The target is an archaeal ArsR family transcriptional regulator: MPDEFDFKNYKSLEEFSESLEGSKYFHGLYLRAVNHPIRREILHIVNEREKILKDEIYQVLNDKNVVSDLSVLDYNLDFLEKSLCIEKIDNTSKIYYKITQLGKVVEYLK

The starting antibody Fv, with each chain numbered sequentially: VH: QVQLVQSGAEVKKPGSSVKVSCKASGGFGFLDAISWVRQAPGQGLEWMGRIIPQIDFTNYAQKFQGRVTITADKSTSTAYMELSSLRSEDTAVYYCARSNLGKKASSTGFDYWGQGTLVTVSS VL: DIQMTQSPSSVSASVGDRVTITCRASQGDSDSLAWYQQTPGKAPKLLIYAVSTLQSGVPSRFSGSGSGTDFTLTISSLQPEDFATYYCQQTYSLLLTFGPGTKVDIK

Folding the sequences together gives this model.
């Protein structure tokens, strides 16, 4: 599980991300993100599309026997989002994901 | 506040190599990327490649693959671009530029630029 | 590689005019586009990123919009200092690409 960092002492996530403390925090998350085969497979699936439904991600992974439990998918999506590798788009009826530049870097390093 | 300071102009002969430096006065943040962009006289901007120093990641535009090498020295916060097998069409101003991949938005632009380094290739 | 086009290649306009520059990407995600201004002899300057987000210190007469793979930079009231070449840049791919540029001349 990615740890939530308490950054109440910062005005914004941007201020935190530019600080030494923020840099060390995101570096740790990045290292953990790149060391997991399920997360790399999720990144591959998301990278193939401009944006993709969460339900479609699940179906592709389940068809490949990579993930059988939705909670495993949820954990790994949350981790990728907190490590800045994907961005969640939560419309009122549907949840989508798209890959970030950092996510593309991780996918390239395969 | 980041400032990018590049090495001075160079005059080179065809077939040689050039190495341009770019010092980031504020240092390299975790997800800072240093890109190299060139501009031939009267022409547009041409992205050559980038490095993300903290994770030692590089990638290059296909046009320059095999001729360009981008490196960084984290201890001096300096990025380098080396272009080999120079030809007259490599005469250009070479810029370094920073982006940060850690911003919340899924895309970021080049918010800081070096002053440019003129490289002239002539016999 | 993602191909970028810009239109027009050049435009002449008077101070106070509304100027519109368009940019098209062969592929993208509707969010990953930046605009730059370059005056002769100087490095480019970031105006807009993420399609419509104005960079700090950029005058509010500049705005960006876009849908799909078509993007627009608008200068609502052209000023003498806006004489420059404007470039779009897609930031969707790991292989970043610039548009060919649009030169804005002030009459």
């Amino acid at each position: 599980m990615p740890d939530e960092f308490d950054f109440k002492n910062y005005k914004s996530l941007e201020e935190f991300s530019e600080s030494l403390e923020g840099s060390k925090y995101f570096h740790g998350l990045y290292l953990r993100a790149v060391n997991h085969p399920i997360r790399r497979e999720i990144l591959h699936i998301v990278n193939e599309r401009e944006k993709i439904l969460k339900d479609e991600i699940y179906q592709v992974l389940n068809d490949k026997n990579v993930v059988s439990d939705l909670s495993v998918l949820d954990y790994n999506l949350d981790f990728l989002e907190k490590s800045l590798c994907i961005e969640k788009i939560d419309n009122t009826s549907k949840i989508y994901y798209k890959i970030t530049q950092l996510g593309k870097v991780v996918e390239y390093l395969k | 506040q980041v400032q990018l300071v590049q090495s001075g102009a160079e005059v080179k002969k065809p077939g040689s190599s050039v190495k341009v430096s770019c010092k980031a006065s504020g240092g390299f943040g975790f997800l800072d990327a240093i890109s190299w962009v060139r501009q031939a006289p009267g022409q547009g901007l041409e992205w050559m490649g980038r490095i993300i120093p903290q994770i030692d990641f590089t990638n290059y535009a296909q046009k320059f693959q095999g001729r360009v090498t981008i490196t960084a020295d984290k201890s001096t916060s300096t990025a380098y671009m080396e272009l080999s097998s120079l030809r007259s069409e490599d005469t250009a101003v070479y810029y370094c530029a920073r982006s940060n991949l850690g911003k919340k938005a899924s895309s970021t632009g080049f918010d800081y630029w070096g002053q440019g380094t003129l490289v002239t290739v002539s016999s | 590689d993602i191909q970028m086009t810009q239109s027009p290649s050049s435009v002449s306009a008077s101070v106070g005019d509304r100027v519109t520059i368009t940019c098209r990407a062969s592929q993208g995600d509707s969010d990953s586009l930046a605009w730059y201004q370059q005056t002769p002899g100087k490095a480019p300057k970031l105006l807009i990123y993420a399609v419509s987000t104005l960079q700090s210190g950029v005058p509010s007469r500049f705005s960006g919009s876009g849908s799909g793979t078509d993007f627009t930079l608008t200068i609502s009231s052209l000023q003498p200092e806006d004489f420059a070449t404007y470039y779009c840049q897609q930031t969707y791919s790991l292989l970043l690409t610039f548009g060919p540029g649009t030169k804005v001349d002030i009459k």

All structures and binding effects here are model predictions, so experiments might show something different.

The first candidate, bearing VH F30Q+G102Q, is predicted to underperform the starting design by a wide margin. VH F30 lies against target S23, F26, H27 and Y30, while VH G102 only grazes target S17 and L84. The variant cannot be placed reliably on the target, and this pair alone cannot tell us which swap is responsible.

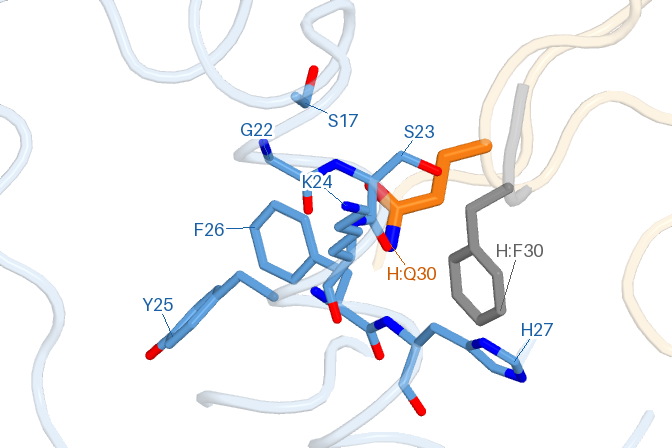
VH F30Q overlaid on the earlier pose near target S23, F26 and H27, with the old side chain gray, the new one orange and the target's residues blue. Here and below, any dashes link polar atoms that lie close in one sampled model; the text goes by what most predictions agree on, which may be fewer bonds.

Once VH F30Q is made alone, the binder is expected to grip more loosely than the working design, which is still the starting sequence. Glutamine keeps touching target S23 and F26 but loses H27, Y30 and a backbone hydrogen bond to S23. This aromatic patch probably prefers a ring. The drop is smaller than before, suggesting that VH G102Q adds harm of its own.

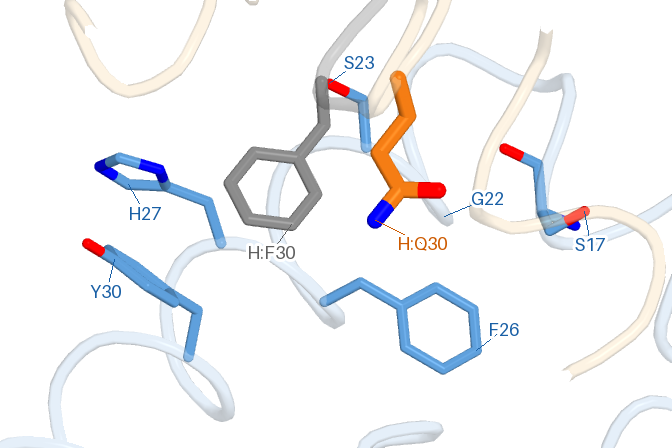
VH F30Q beside target S23, F26, H27 and Y30.

In the VH I55L+G109A candidate, predicted recognition is about unchanged. Leucine rests on target Y30 just as isoleucine does, so either aliphatic shape seems to serve. VH 109 has no lasting contact before or after. Neither swap is kept.

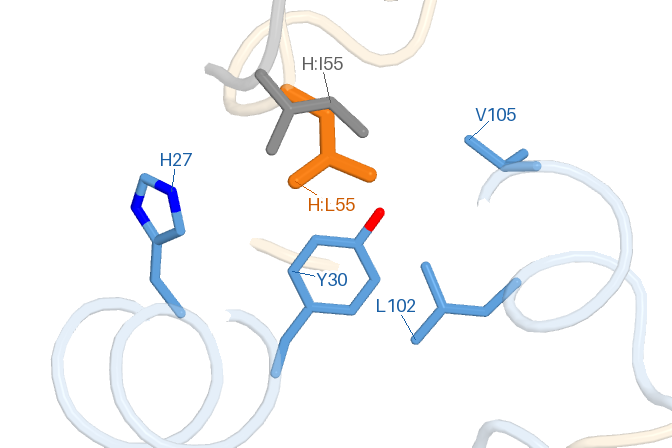
VH I55L near target H27, Y30, L102 and V105.

With VH L31W + VL T91N, computed engagement is comparable to the working design's. Tryptophan settles against target F26, L84 and L102, where leucine only brushes the latter two. Meanwhile, VL 91, 92 and 93 lose their backbone hydrogen bonds to target Q101. A gain may be offsetting a loss, and the pair is set aside.

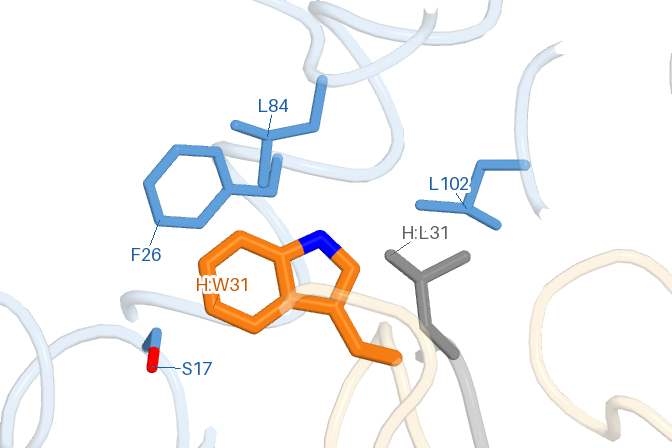
VH L31W among target S17, F26, L84 and L102.

Candidate VL T91G is modelled as equivalent to the working design and is not adopted. Glycine preserves the hydrogen bond to target Q101, which makes sense for a bond that uses the backbone. The backbone of neighbouring VL Y92 switches partners from target Q101 to K104.

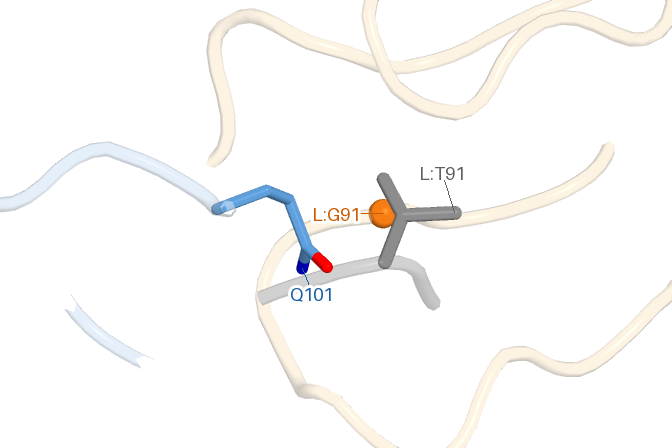
VL T91G beside target Q101.

The binder bearing VL S93R falls far behind the working design in the predictions. Serine makes a backbone hydrogen bond to target Q101, but with arginine no dependable binding arrangement emerges. The long, charged side chain may not fit here, or may be repelled by nearby target K104.

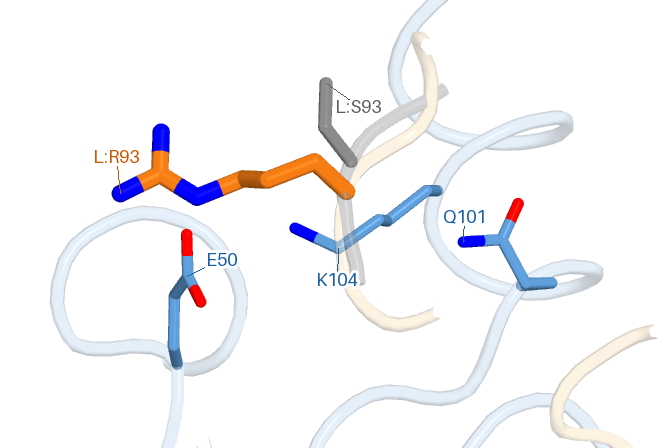
VL S93R near target E50, Q101 and K104.

Once VH F57L is made, the predicted grip loosens. Leucine still reaches target V105, Y108 and L109, but VH I55 comes off target Y30. The broader phenylalanine ring probably fills this hydrophobic surface better and helps position its loop, and it stays.

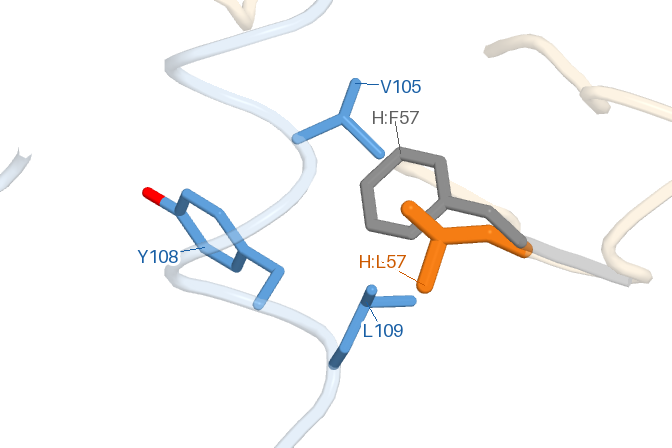
VH F57L against target V105, Y108 and L109.

In the VH Q54F+D111E candidate, predicted recognition is far better, and both swaps enter the working design. VH Q54 hardly reaches target H27, whereas phenylalanine lies against both S23 and H27. VH F30 also gains target L102, and VH L31 gains L84, although VH D32 now sits near the like-charged target E18. VH 111 makes no steady contact either way, so the new ring is the likelier cause, but it is not tested alone.

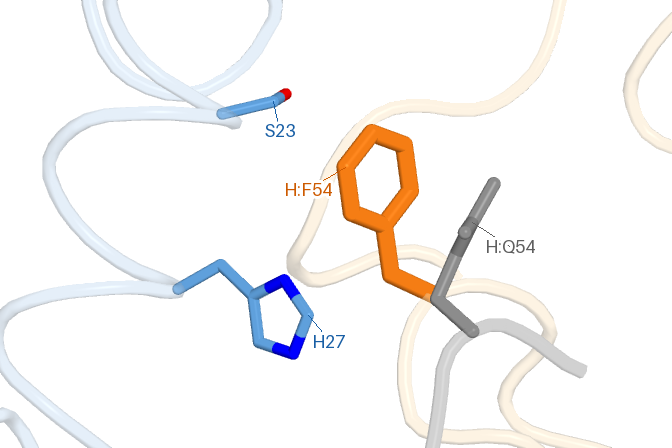
VH Q54F beside target S23 and H27.

VH T108V reduces computed engagement relative to this new working design and is dropped. Valine presses on target Q101, which threonine only skims, and packing appears elsewhere against target F26 and E87. These contacts do not explain the decline: more touching need not mean a better design.

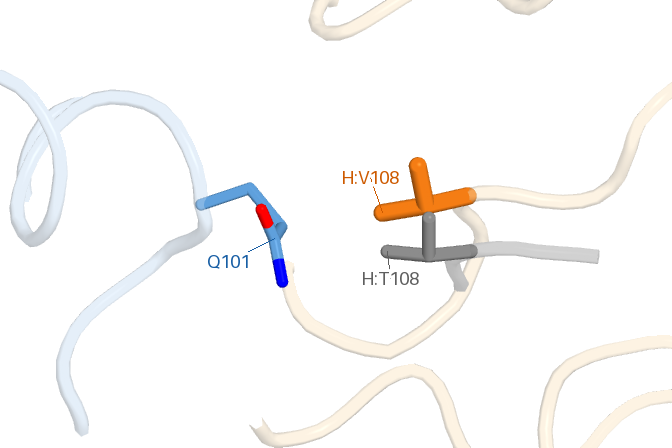
VH T108V next to target Q101.

Candidate VH D32G+N100L is predicted to behave much like the working design. Glycine removes the negative charge facing target E18, but leucine gives up the hydrogen bond that VH N100 makes to that same glutamate. VH F30 gains target S17 while losing Y30, L102 and its bond to S23. The effects may cancel, and neither swap is retained.

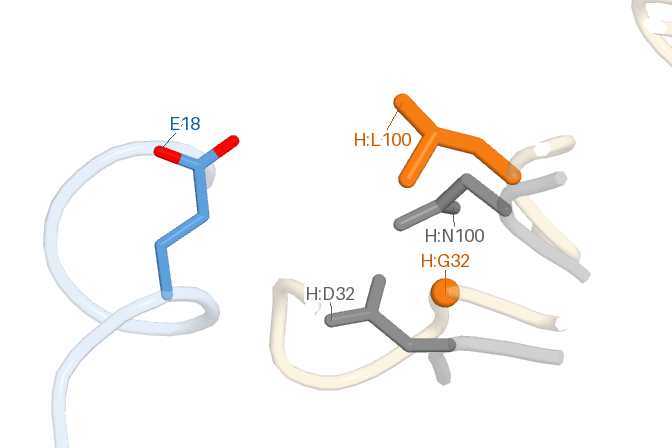
VH D32G+N100L near target E18.

The binder bearing VH D32N is predicted to outperform the working design, and replaces it. Asparagine has nearly the shape of aspartate without the charge, and lightly touches target E18. Relief of repulsion is the likely benefit, even though VH F57 loses target L109. Unlike the preceding pair, this swap leaves the contacts of VH F30 in place.

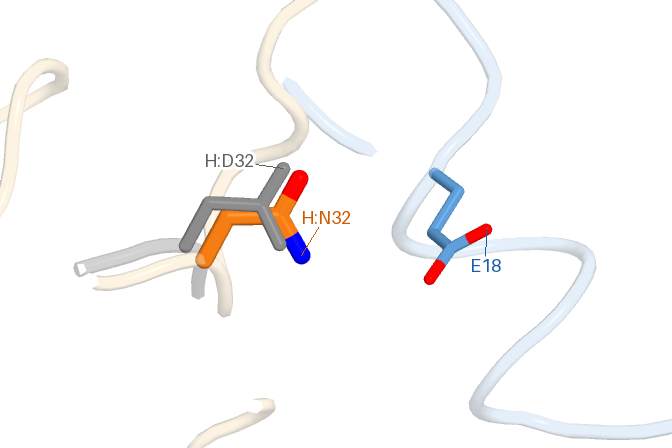
VH D32N near target E18.

Once VH I55D+F57D is made, the binder is expected to hold far more loosely. VH 55 leaves target Y30 to hydrogen-bond with H27, and VH 57 keeps V105 but loses Y108. VH L101 also slips off target Q101 and L102. Carboxylates are costly to strip of water and probably suit this hydrophobic surface poorly, though the two swaps are not separated.

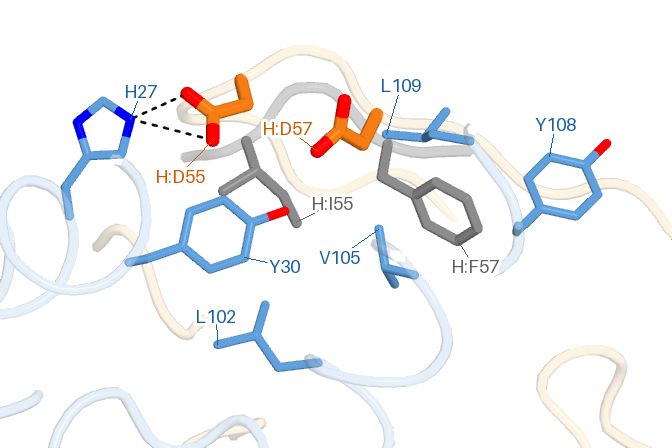
VH I55D+F57D among target H27, Y30, V105 and Y108.

In the VH N100R candidate, modelled recognition is intact but no better, so asparagine stays. Arginine turns glancing contact with target E14 and E18 into a salt bridge with E18. The attraction may only just repay the cost of desolvating and ordering a flexible side chain.

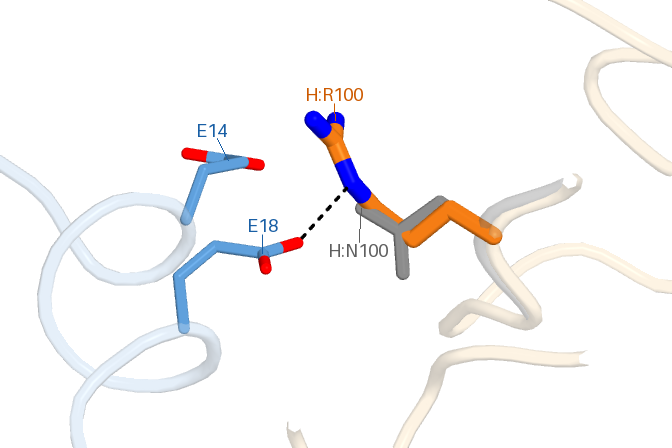
VH N100R beside target E14 and E18.

With VH R50Y + VL L94E, computed engagement is reduced. Tyrosine keeps arginine's hydrogen bond to target Q101, while glutamate keeps leucine's contact with Y108 but loses K104, despite their opposite charges. The backbone bonds from VL 91–93 to target Q101 disappear too. Either swap could be unsettling that loop, and both are discarded.

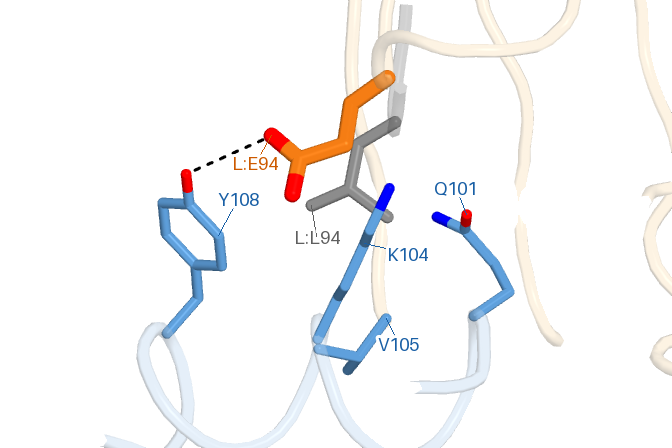
VL L94E near target Q101, K104, V105 and Y108.

Candidate VH K104N + VL L96Y is predicted to bind on a par with the working design and is not carried forward. Asparagine rests on target E87 as lysine does, suggesting that the charge is dispensable. Tyrosine adds packing and a hydrogen bond to target Q101, which leucine scarcely meets, without evident net benefit.

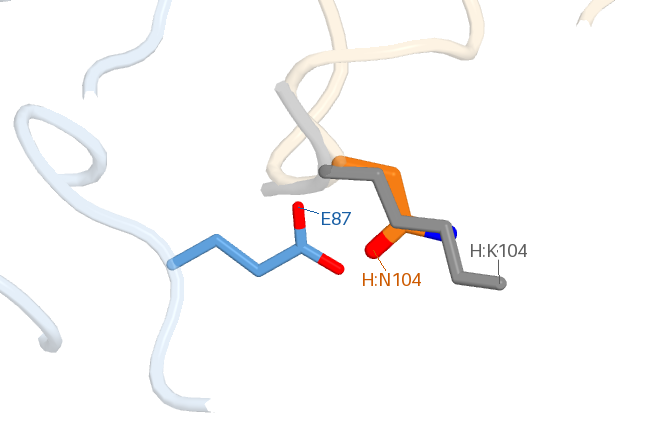
VH K104N against target E87.

The best design overall carries VH D32N+Q54F+D111E and is predicted to bind far better than the start, with a confidently modelled interface: VH: QVQLVQSGAEVKKPGSSVKVSCKASGGFGFLNAISWVRQAPGQGLEWMGRIIPFIDFTNYAQKFQGRVTITADKSTSTAYMELSSLRSEDTAVYYCARSNLGKKASSTGFEYWGQGTLVTVSS VL: DIQMTQSPSSVSASVGDRVTITCRASQGDSDSLAWYQQTPGKAPKLLIYAVSTLQSGVPSRFSGSGSGTDFTLTISSLQPEDFATYYCQQTYSLLLTFGPGTKVDIK

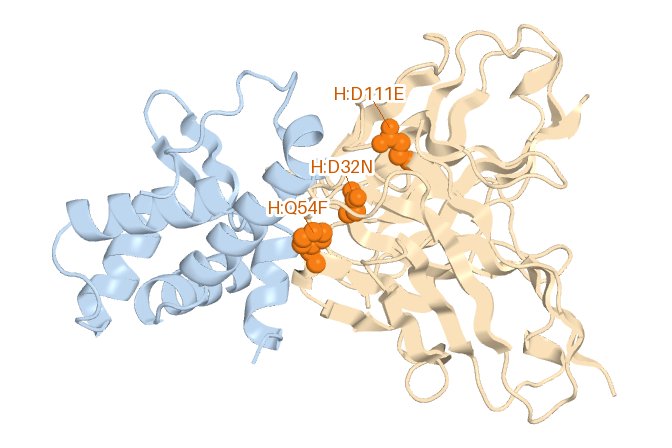
The final complex, with the target pale blue, the binder pale orange and the side chains that differ from the start as orange spheres.

For this target, the predictions favor aromatic and hydrophobic side chains against its helices. Phenylalanines at VH 30 and 54 cover the patch formed by target S23, F26, H27 and Y30, with isoleucine or leucine at VH 55 beside them. Around target V105 and Y108, phenylalanine is preferred over leucine at VH 57, while VL L94 lies on target K104 and Y108.

The polar contacts centre on target Q101, which is held by VH R50 and the VL 91–93 backbone, with VH L101 alongside. VL 91 tolerates glycine, and VL 93 favors small serine over arginine. Elsewhere, VL D31 pairs with target K98 and VH R98 with target E18, near which neutral asparagine is favored at VH 32.

The predictions argue against glutamine at VH 30, aspartate at VH 32, paired acids at VH 55 and 57, valine at VH 108 and arginine at VL 93. They favor extending the aromatic packing and removing repulsion without disturbing neighbouring contacts, more than simply adding a hydrogen bond or salt bridge.